The binder covered the N-terminal strand of an SRPBCC family protein from Actinomycetota, along with the neighboring helical region toward its C-terminal end. The strand offered backbone groups for hydrogen bonding and a run of valine and isoleucine side chains, while the helical region mixed nonpolar residues with lysines. The binder was a nanobody (VHH), numbered here sequentially along its chain.

Target sequence, possibly one domain of the protein: MVVVIEIVRQAHVDAPVDDVWAKVSDAVRAPEWFAFAERVEVRAGDGLGQLRTQHGRWGGKPAEVDQEVIAFEPGRLLAWRHVEERLNGKPAPKFAASTEFRIELAQEDGGTSVTLRSLQEPAGRVKGWLMKAFGAKDVAKAMETSLARLSGEELGQ

Starting nanobody: QVQLQESGGGLVQAGGSLRLSCAASERTESIKAMGWFRQAPGREREFLAQITTEDDIKYYAESVKDRTTISRDNAKNTVYLEMNNLNADDTGIYFCAAAEIDYNVDESAYDYWGQGTQVTVSS

Predicted structure:
């Protein structure tokens, strides 16, 4: 049996969907709102198939995530998969079999519904057995911080 | 003791949807996850979905992930299962369960079980 781990957070943003899309789809602007990223380097391409490296921190240490954009639907959906993860410049321990991240937008009264979604498939298959999802609580908290920044609310320092 | 009560079962047309509810008799800090299982006639009980009570992290069996949603209402101590595009293979008894740990989806990790509710999918 294969199990998929899903982490989802959603918030309302008081801005038109096209304005939200312009911000969230631009990798270079990720540090303005996306708590996972101190910087995103675009390595090749644009839109679907774009290759990028996200730079951030895990437990205070430099972390890098190589990403490939696998869905690009203006005003609706941006998704990428994790190609490789590094911690302190070395391949990260306990690499998941697959990880996908999605930013989903929907127009609603007075603005935009923004959904952040992480999908993880743990490495290895053991019936019914599942180790605690790697970093799942940290991912959930970073999503909440990101949505607060995007909506104009800042979580306390 | 935590008691779990499922509701929302019954007869559903093929291609239709179901929405099951499971009410817990009390809120308790020891419950870390709630989940859904089902048992088709002559088959072993199988995992469908789990949601954690602290941070709403969701786990799905891949075979049903595209048409299944687990959710909960903390104010009502209730967990829900929504499943779309039902077919005859979805017929069975659906069980709500609760666990004091949140890192194992195997049925042996679950401490509390409802009596189950029958779902029958007809063509």
């Amino acid at each position: 049996m294969v199990v998929v781990i899903e982490i989802v957070r959603q918030a309302h943003v008081d801005a038109p969907v096209d304005d939200v899309w312009a911000k969230v789809s631009d990798a270079v602007r990720a540090p303005e709102w996306f708590a996972f990223a101190e910087r995103v380097e675009v390595r090749a391409g644009d839109g679907l198939g774009q290759l990028r490296t996200q730079h951030g921190r895990w437990g205070g240490k430099p972390a890098e995530v190589d990403q490939e954009v696998i869905a690009f639907e203006p005003g609706r959906l941006l998704a990428w998969r994790h190609v490789e993860e590094r911690l302190n410049g070395k391949p990260a321990p306990k690499f998941a079999a697959s990880t996908e991240f999605r930013i989903e937008l929907a127009q609603e009264d007075g603005g935009t519904s923004v959904t952040l979604r992480s999908l993880q498939e743990p490495a290895g298959r053991v019936k019914g057995w599942l180790m605690k999802a790697f970093g799942a609580k940290d991912v959930a908290k970073a999503m909440e911080t990101s949505l607060a920044r995007l909506s104009g609310e800042e979580l306390g320092q | 003791q935590v008691q779990l009560q499922e509701s929302g079962g019954g007869l559903v047309q093929a291609g239709g949807s179901l929405r099951l509810s499971c009410a817990a008799s009390e809120r308790t800090e020891s419950i870390k996850a709630m989940g859904w299982f089902r048992q088709a006639p002559g088959r072993e009980r199988e995992f469908l979905a789990q949601i954690t009570t602290e941070d709403d992290i969701k786990y799905y069996a891949e075979s049903v992930k595209d048409r299944t949603t687990i959710s909960r209402d903390n104010a009502k101590n209730t967990v829900y299962l929504e499943m779309n595009n039902l077919n005859a293979d979805d017929t069975g008894i659906y069980f709500c369960a609760a666990a004091e740990i949140d890192y194992n989806v195997d049925e042996s990790a679950y401490d509390y079980w409802g009596q189950g509710t029958q779902v029958t999918v007809s063509s």

All structures and effects on binding described here were computed, not measured.

In the starting model, the binder's CDR2 and adjoining framework ran alongside the strand, with Lys58, Tyr60 and Glu62 pairing backbone to backbone with target Glu6, Val4 and Val2. Binder Glu54 and Asp55 formed salt bridges with target Lys137, and CDR3 lay against target residues 128 to 132. Each step mutated the best design so far, called the template, and was compared with it.

## Step 1: Positions 58 and 104

When the binder carried Lys58Thr and Asn104Gln, its predicted affinity fell. In CDR2, Thr58 kept the backbone pairing with target Glu6 and added hydrogen bonding to that residue. In CDR3, Gln104 lost the packing that Asn104 had made on target Trp129, and binder Tyr59 also left target Leu130. The lost packing may have outweighed the polar gains, though neither mutation was tested alone. The template was unchanged.

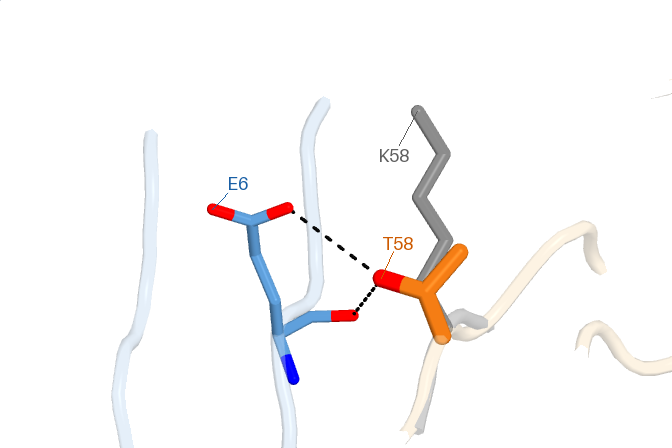
Lys58Thr beside target Glu6, with the old side chain in gray, the new one in orange and target residues in blue. These views use one predicted model apiece and draw its polar contacts as dashes; the description keeps to bonds found in a majority of the models.

## Step 2: Positions 54 and 59

Once Glu54Met and Tyr59Glu were introduced into CDR2, the binder was predicted to bind far more loosely. It could not be placed reliably, so only the old contacts offered clues. Glu54 had paired with target Lys137, which methionine could not do. Tyr59 had rested on target Val3, Ile5 and Leu130, a greasy patch likely to be inhospitable to a carboxylate. Both mutations were dropped.

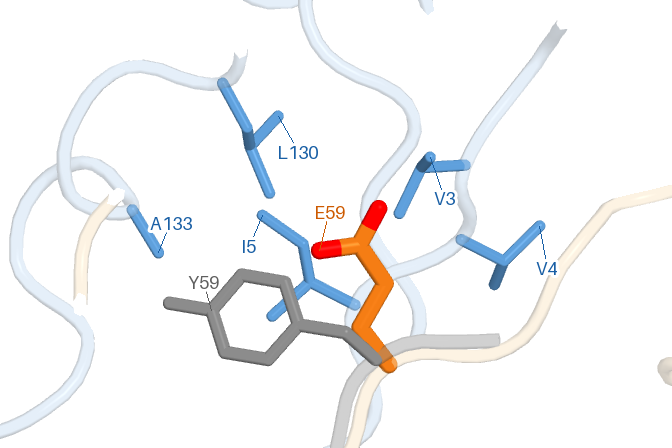
Tyr59Glu, laid onto the template's pose, near target Val3, Ile5 and Leu130.

## Step 3: Positions 57, 102 and 103

The modeling suggested that Ile57Val, Asp102Glu and Tyr103Val greatly loosened binding relative to the template. Again no dependable pose emerged. Ile57 had packed on target Ile7 and Ala136, spanning strand and helix, while Tyr103 had leaned on target Lys132 and Asp102 had only grazed it. The smaller valines plausibly left gaps in both CDR2 and CDR3. The template stayed.

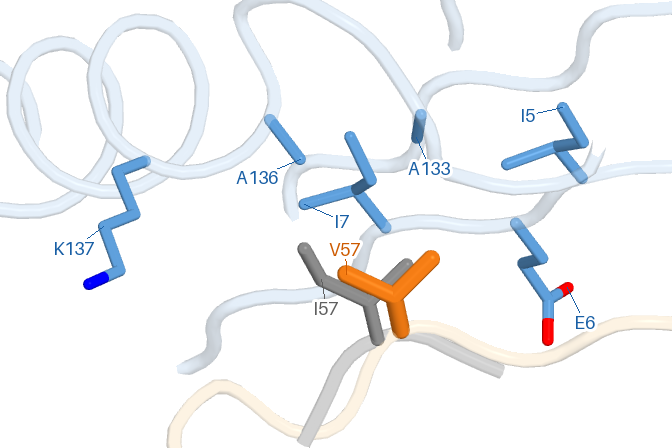
Ile57Val among target Ile5, Ile7, Ala136 and Lys137.

## Step 4: Positions 57 and 106

With Ile57Lys and Asp106Ile, expected affinity dropped sharply. The binder's position was too uncertain for new contacts to be read. Lysine would have brought a charge to the nonpolar site between target Ile7 and Ala136, close to the positive Lys137. That seemed the likelier problem, but replacing Asp106, which had touched target Gly128, could also have contributed. Neither mutation was kept.

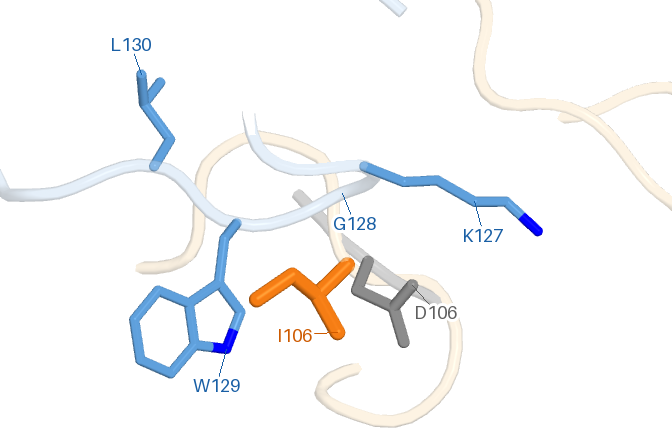
Asp106Ile, laid onto the template's pose, near target Gly128, Trp129 and Leu130.

## Step 5: Positions 103, 104 and 106

Once CDR3 held Tyr103Val, Asn104Met and Asp106Asn, modeled binding was looser. Val103 still touched target Lys132 and gained a backbone hydrogen bond with Met131, and Met104 preserved the packing on Trp129. However, Asn106 only brushed Gly128 and Trp129, and binder Tyr59 lost target Leu130. As in step 1, added hydrogen bonding came with weaker packing elsewhere, and the variant was set aside.

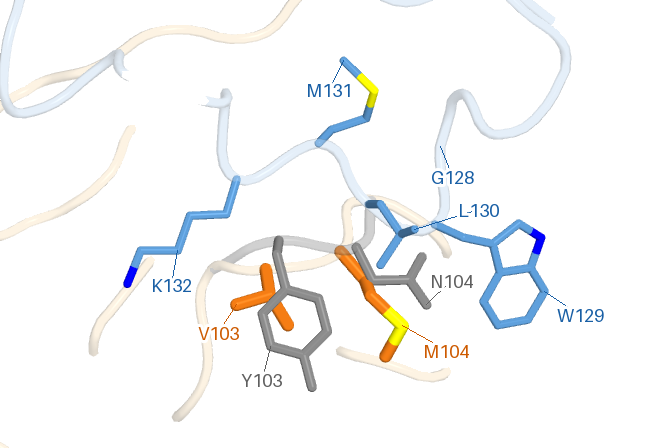
Tyr103Val and Asn104Met against target Trp129, Met131 and Lys132.

## Step 6: Position 56

The modeled complex indicated that Asp56Thr weakened binding. Asp56, in CDR2, had hardly reached target Arg9, whereas Thr56 made a backbone hydrogen bond with it. Binder Asp55 gained packing on target Lys137, but Glu54 lost its salt bridge to that lysine. The lost bridge, or the removal of negative charge near Arg9, may have explained the decline. Asp56 was retained.

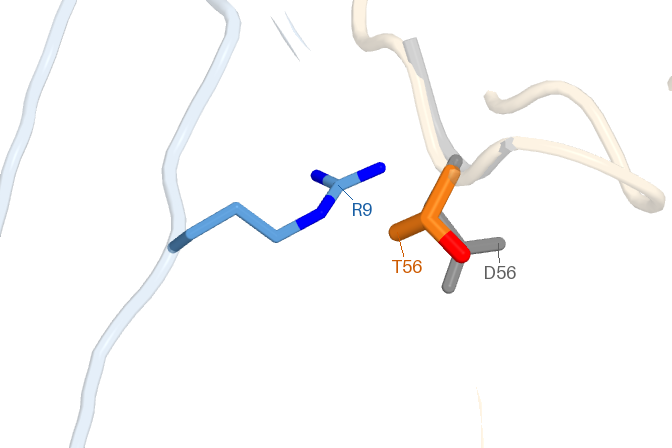
Asp56Thr next to target Arg9.

## Step 7: Position 59

When the binder carried Tyr59Phe, its predicted affinity rose. Tyr59 had touched target Val3, Ile5 and Leu130, while Phe59 packed on Ile5 alone, and binder Glu62 lost its packing on target Val4. The contacts therefore did not explain the gain. One inference was that this nonpolar patch suited a ring with no hydroxyl to strip of water, which also fitted the result with glutamate in step 2. This variant became the template.

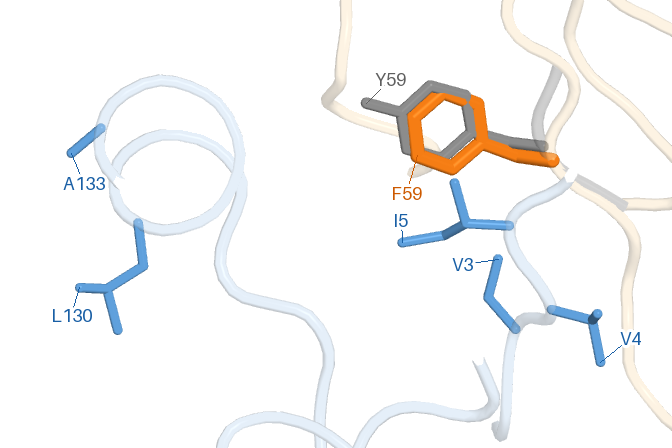
Tyr59Phe near target Val3, Ile5 and Leu130.

## Step 8: Positions 58, 105 and 106

Once Lys58Leu, Val105Leu and Asp106Glu were added, the binder was predicted to bind more tightly. Leu58 kept the backbone pairing with target Glu6 and also packed against it. In this template Val105 had lain on target Met1, and the longer Leu105 reached Val3 as well. Neither acid at position 106 made a lasting contact.

In the binder's framework, Glu62 regained target Val4 and Lys65 formed a salt bridge with Glu6. Fuller coverage of the strand probably helped, although this step could not divide the credit. All three mutations entered the template.

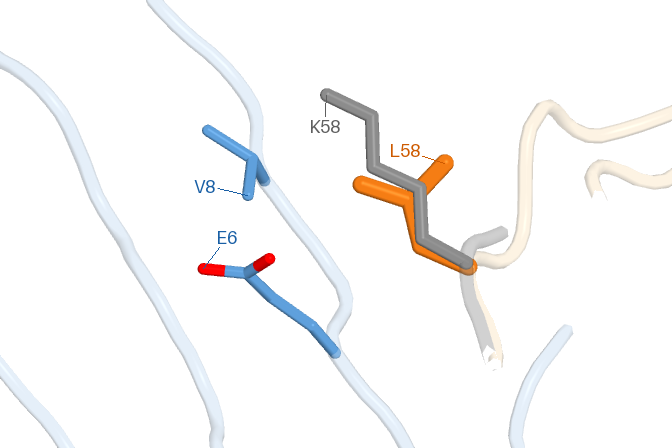
Lys58Leu beside target Glu6 and Val8.

## Step 9: Positions 58, 102 and 106

The model suggested that Leu58Met, Asp102Leu and Glu106Asn loosened binding considerably. Met58 extended its packing to target Val8, and Asn106 skimmed Met1. Yet Asp102 had by now formed a salt bridge with target Lys132, and leucine put nothing in its place. The Lys65 bridge to target Glu6 and the Glu62 packing on Val4 also disappeared. The lost charge pairs were a plausible cause, and the template stood.

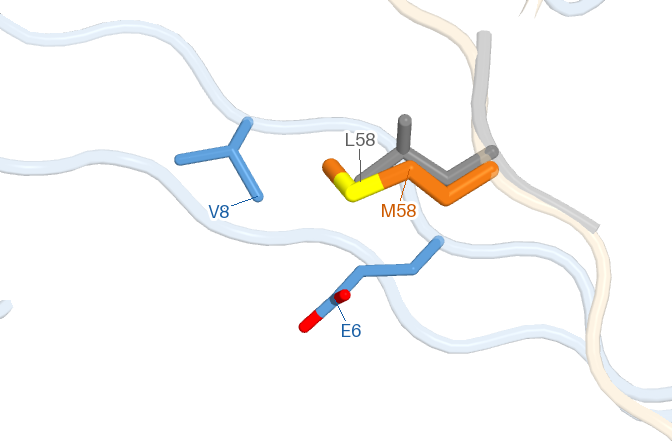
Leu58Met beside target Glu6 and Val8.

## Step 10: Position 29

With Glu29Asp, expected affinity held about steady. Neither side chain at this CDR1 position made persistent contact with the target, so shortening it while keeping its charge presumably mattered little. The template kept Glu29.

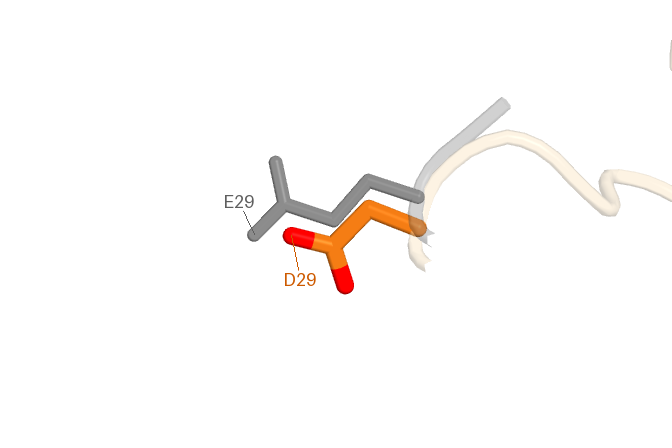
Glu29Asp, with no target residue close enough to be drawn.

## Step 11: Position 58

Once Leu58Lys restored the original residue, modeled binding was looser. Lys58 retained both backbone pairing and packing with target Glu6. However, binder Lys65 switched its salt bridge from Glu6 to target Glu121, and Glu62 lost Val4. A second lysine near Glu6 may have displaced the first. This lone reversion supported a contribution from Leu58 in step 8, and leucine stayed.

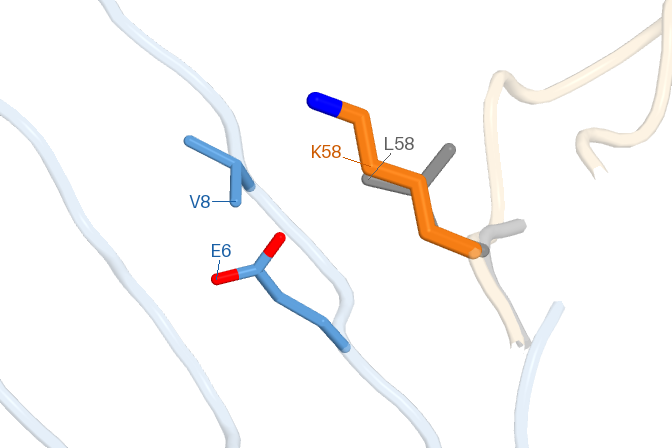
Leu58Lys beside target Glu6 and Val8.

## Step 12: Position 58

In the modeled complex, Leu58Gln weakened binding relative to the template. Gln58 made the same kinds of contact with target Glu6, and binder Lys65 even gained packing there, so the contacts gave no clear reason. Competition between lysines could not apply here. A broader inference was that leucine's branched, nonpolar shape suited the strand surface better than a flexible polar chain. Leu58 again remained.

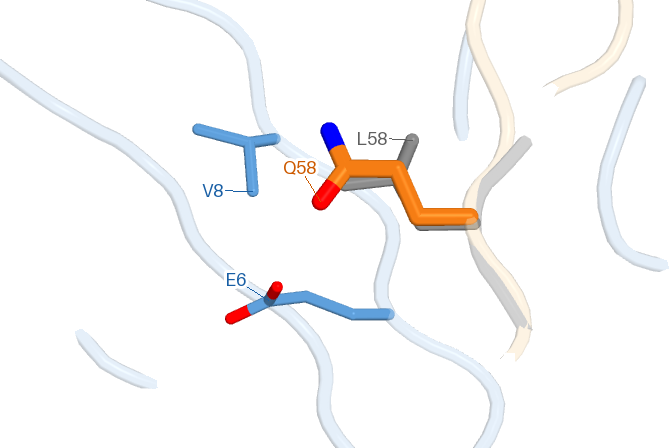
Leu58Gln beside target Glu6 and Val8.

## Step 13: Positions 57, 58 and 59

When the binder carried Ile57Phe, Leu58Met and Phe59Tyr, its predicted affinity fell steeply. Each new side chain touched more of the target: Phe57 added Lys137 and Ala140, Met58 added Val8, and Tyr59 added Met131. Meanwhile binder Glu54 lost its bridge to target Lys137, Lys65 moved from Glu6 to Glu121, and Glu62 left Val4. The added bulk may have nudged CDR2 out of its preferred fit. The mutations were discarded.

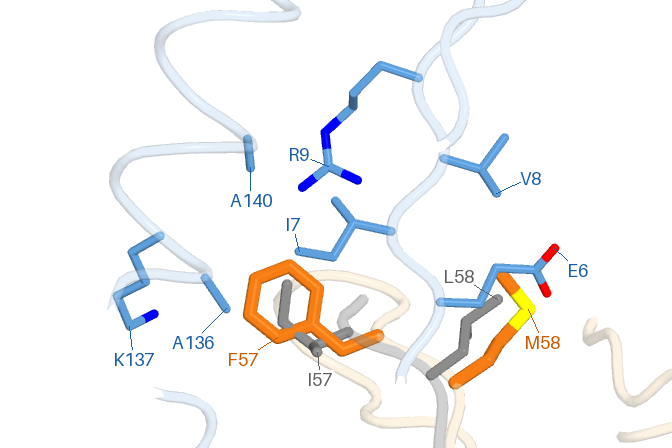
Ile57Phe and Leu58Met near target Glu6, Ile7, Val8, Ala136, Lys137 and Ala140.

## Step 14: Positions 103 and 105

Once Tyr103Val and Leu105Trp were introduced, the binder was expected to bind more loosely. Tyr103 had packed on target Lys132 and Ala136, whereas Val103 made only a glancing contact with Trp129. Trp105, despite its size, covered the same Met1 and Val3 as leucine. Losing the ring against the helix was the more evident cost, though it was not isolated. The template was unchanged.

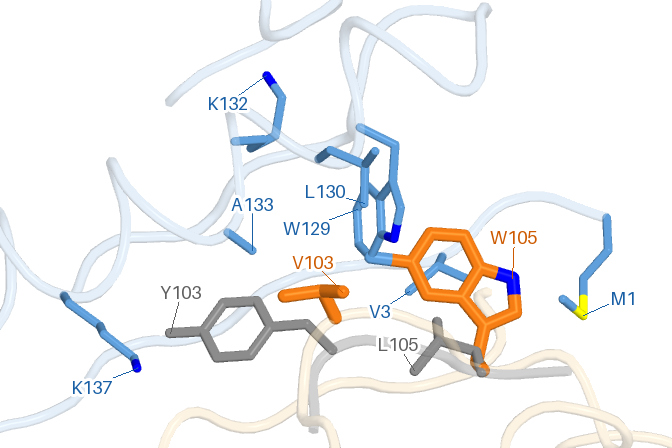
Tyr103Val and Leu105Trp near target Met1, Val3, Trp129 and Lys132.

## Step 15: Positions 104 and 108

The modeling suggested that Asn104Asp and Ser108Gly tightened binding. Neither CDR3 position held a stable target contact before or after, so direct contacts did not account for the gain. A change in loop shape, or extra negative charge near the target's lysines, was possible but untested. Both mutations were kept.

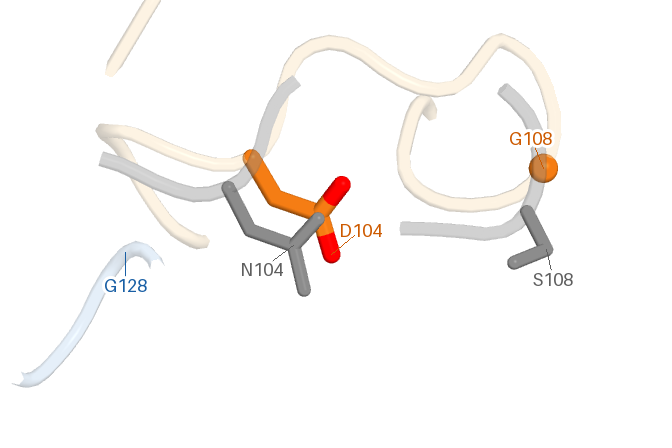
Asn104Asp and Ser108Gly, with target Gly128.

## The resulting design

The variant from step 15 was the best overall, with a confidently modeled interface and predicted binding far stronger than at the start. It carried Lys58Leu, Tyr59Phe, Asn104Asp, Val105Leu, Asp106Glu and Ser108Gly.

Final sequence: QVQLQESGGGLVQAGGSLRLSCAASERTESIKAMGWFRQAPGREREFLAQITTEDDILFYAESVKDRTTISRDNAKNTVYLEMNNLNADDTGIYFCAAAEIDYDLEEGAYDYWGQGTQVTVSS

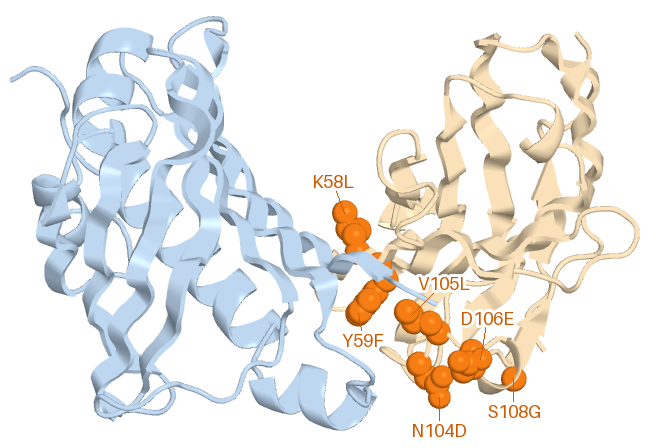
The whole final complex, with the target in pale blue, the binder in pale orange and side chains that differ from the start as orange spheres.

## What the predictions favored

The interface rested on backbone pairing of binder residues 58, 60 and 62 with target Glu6, Val4 and Val2. Around it, the predictions favored nonpolar side chains. The firmest evidence, from single mutations, was for leucine over lysine or glutamine at 58, and for phenylalanine over tyrosine at 59, where the ring finally lay on target Ile5 and Met131. Binder Phe47 and Leu105 covered target Met1 and Val3, respectively.

Ile57, between target Ile7 and Ala136, and Tyr103, against Lys132 and Ala136, appeared worth preserving. Every variant that replaced either had weaker predicted binding, although all carried other mutations too.

The favored designs also kept complementary charges: binder Glu54 with target Lys137, Asp102 with Lys132, and Lys65 with Glu6, with Asp56 preferred over threonine near Arg9. On this evidence, the things to avoid were charge at 57 or 59, a small residue at 103, and extra bulk or hydrogen bonds gained at the expense of existing packing and salt bridges.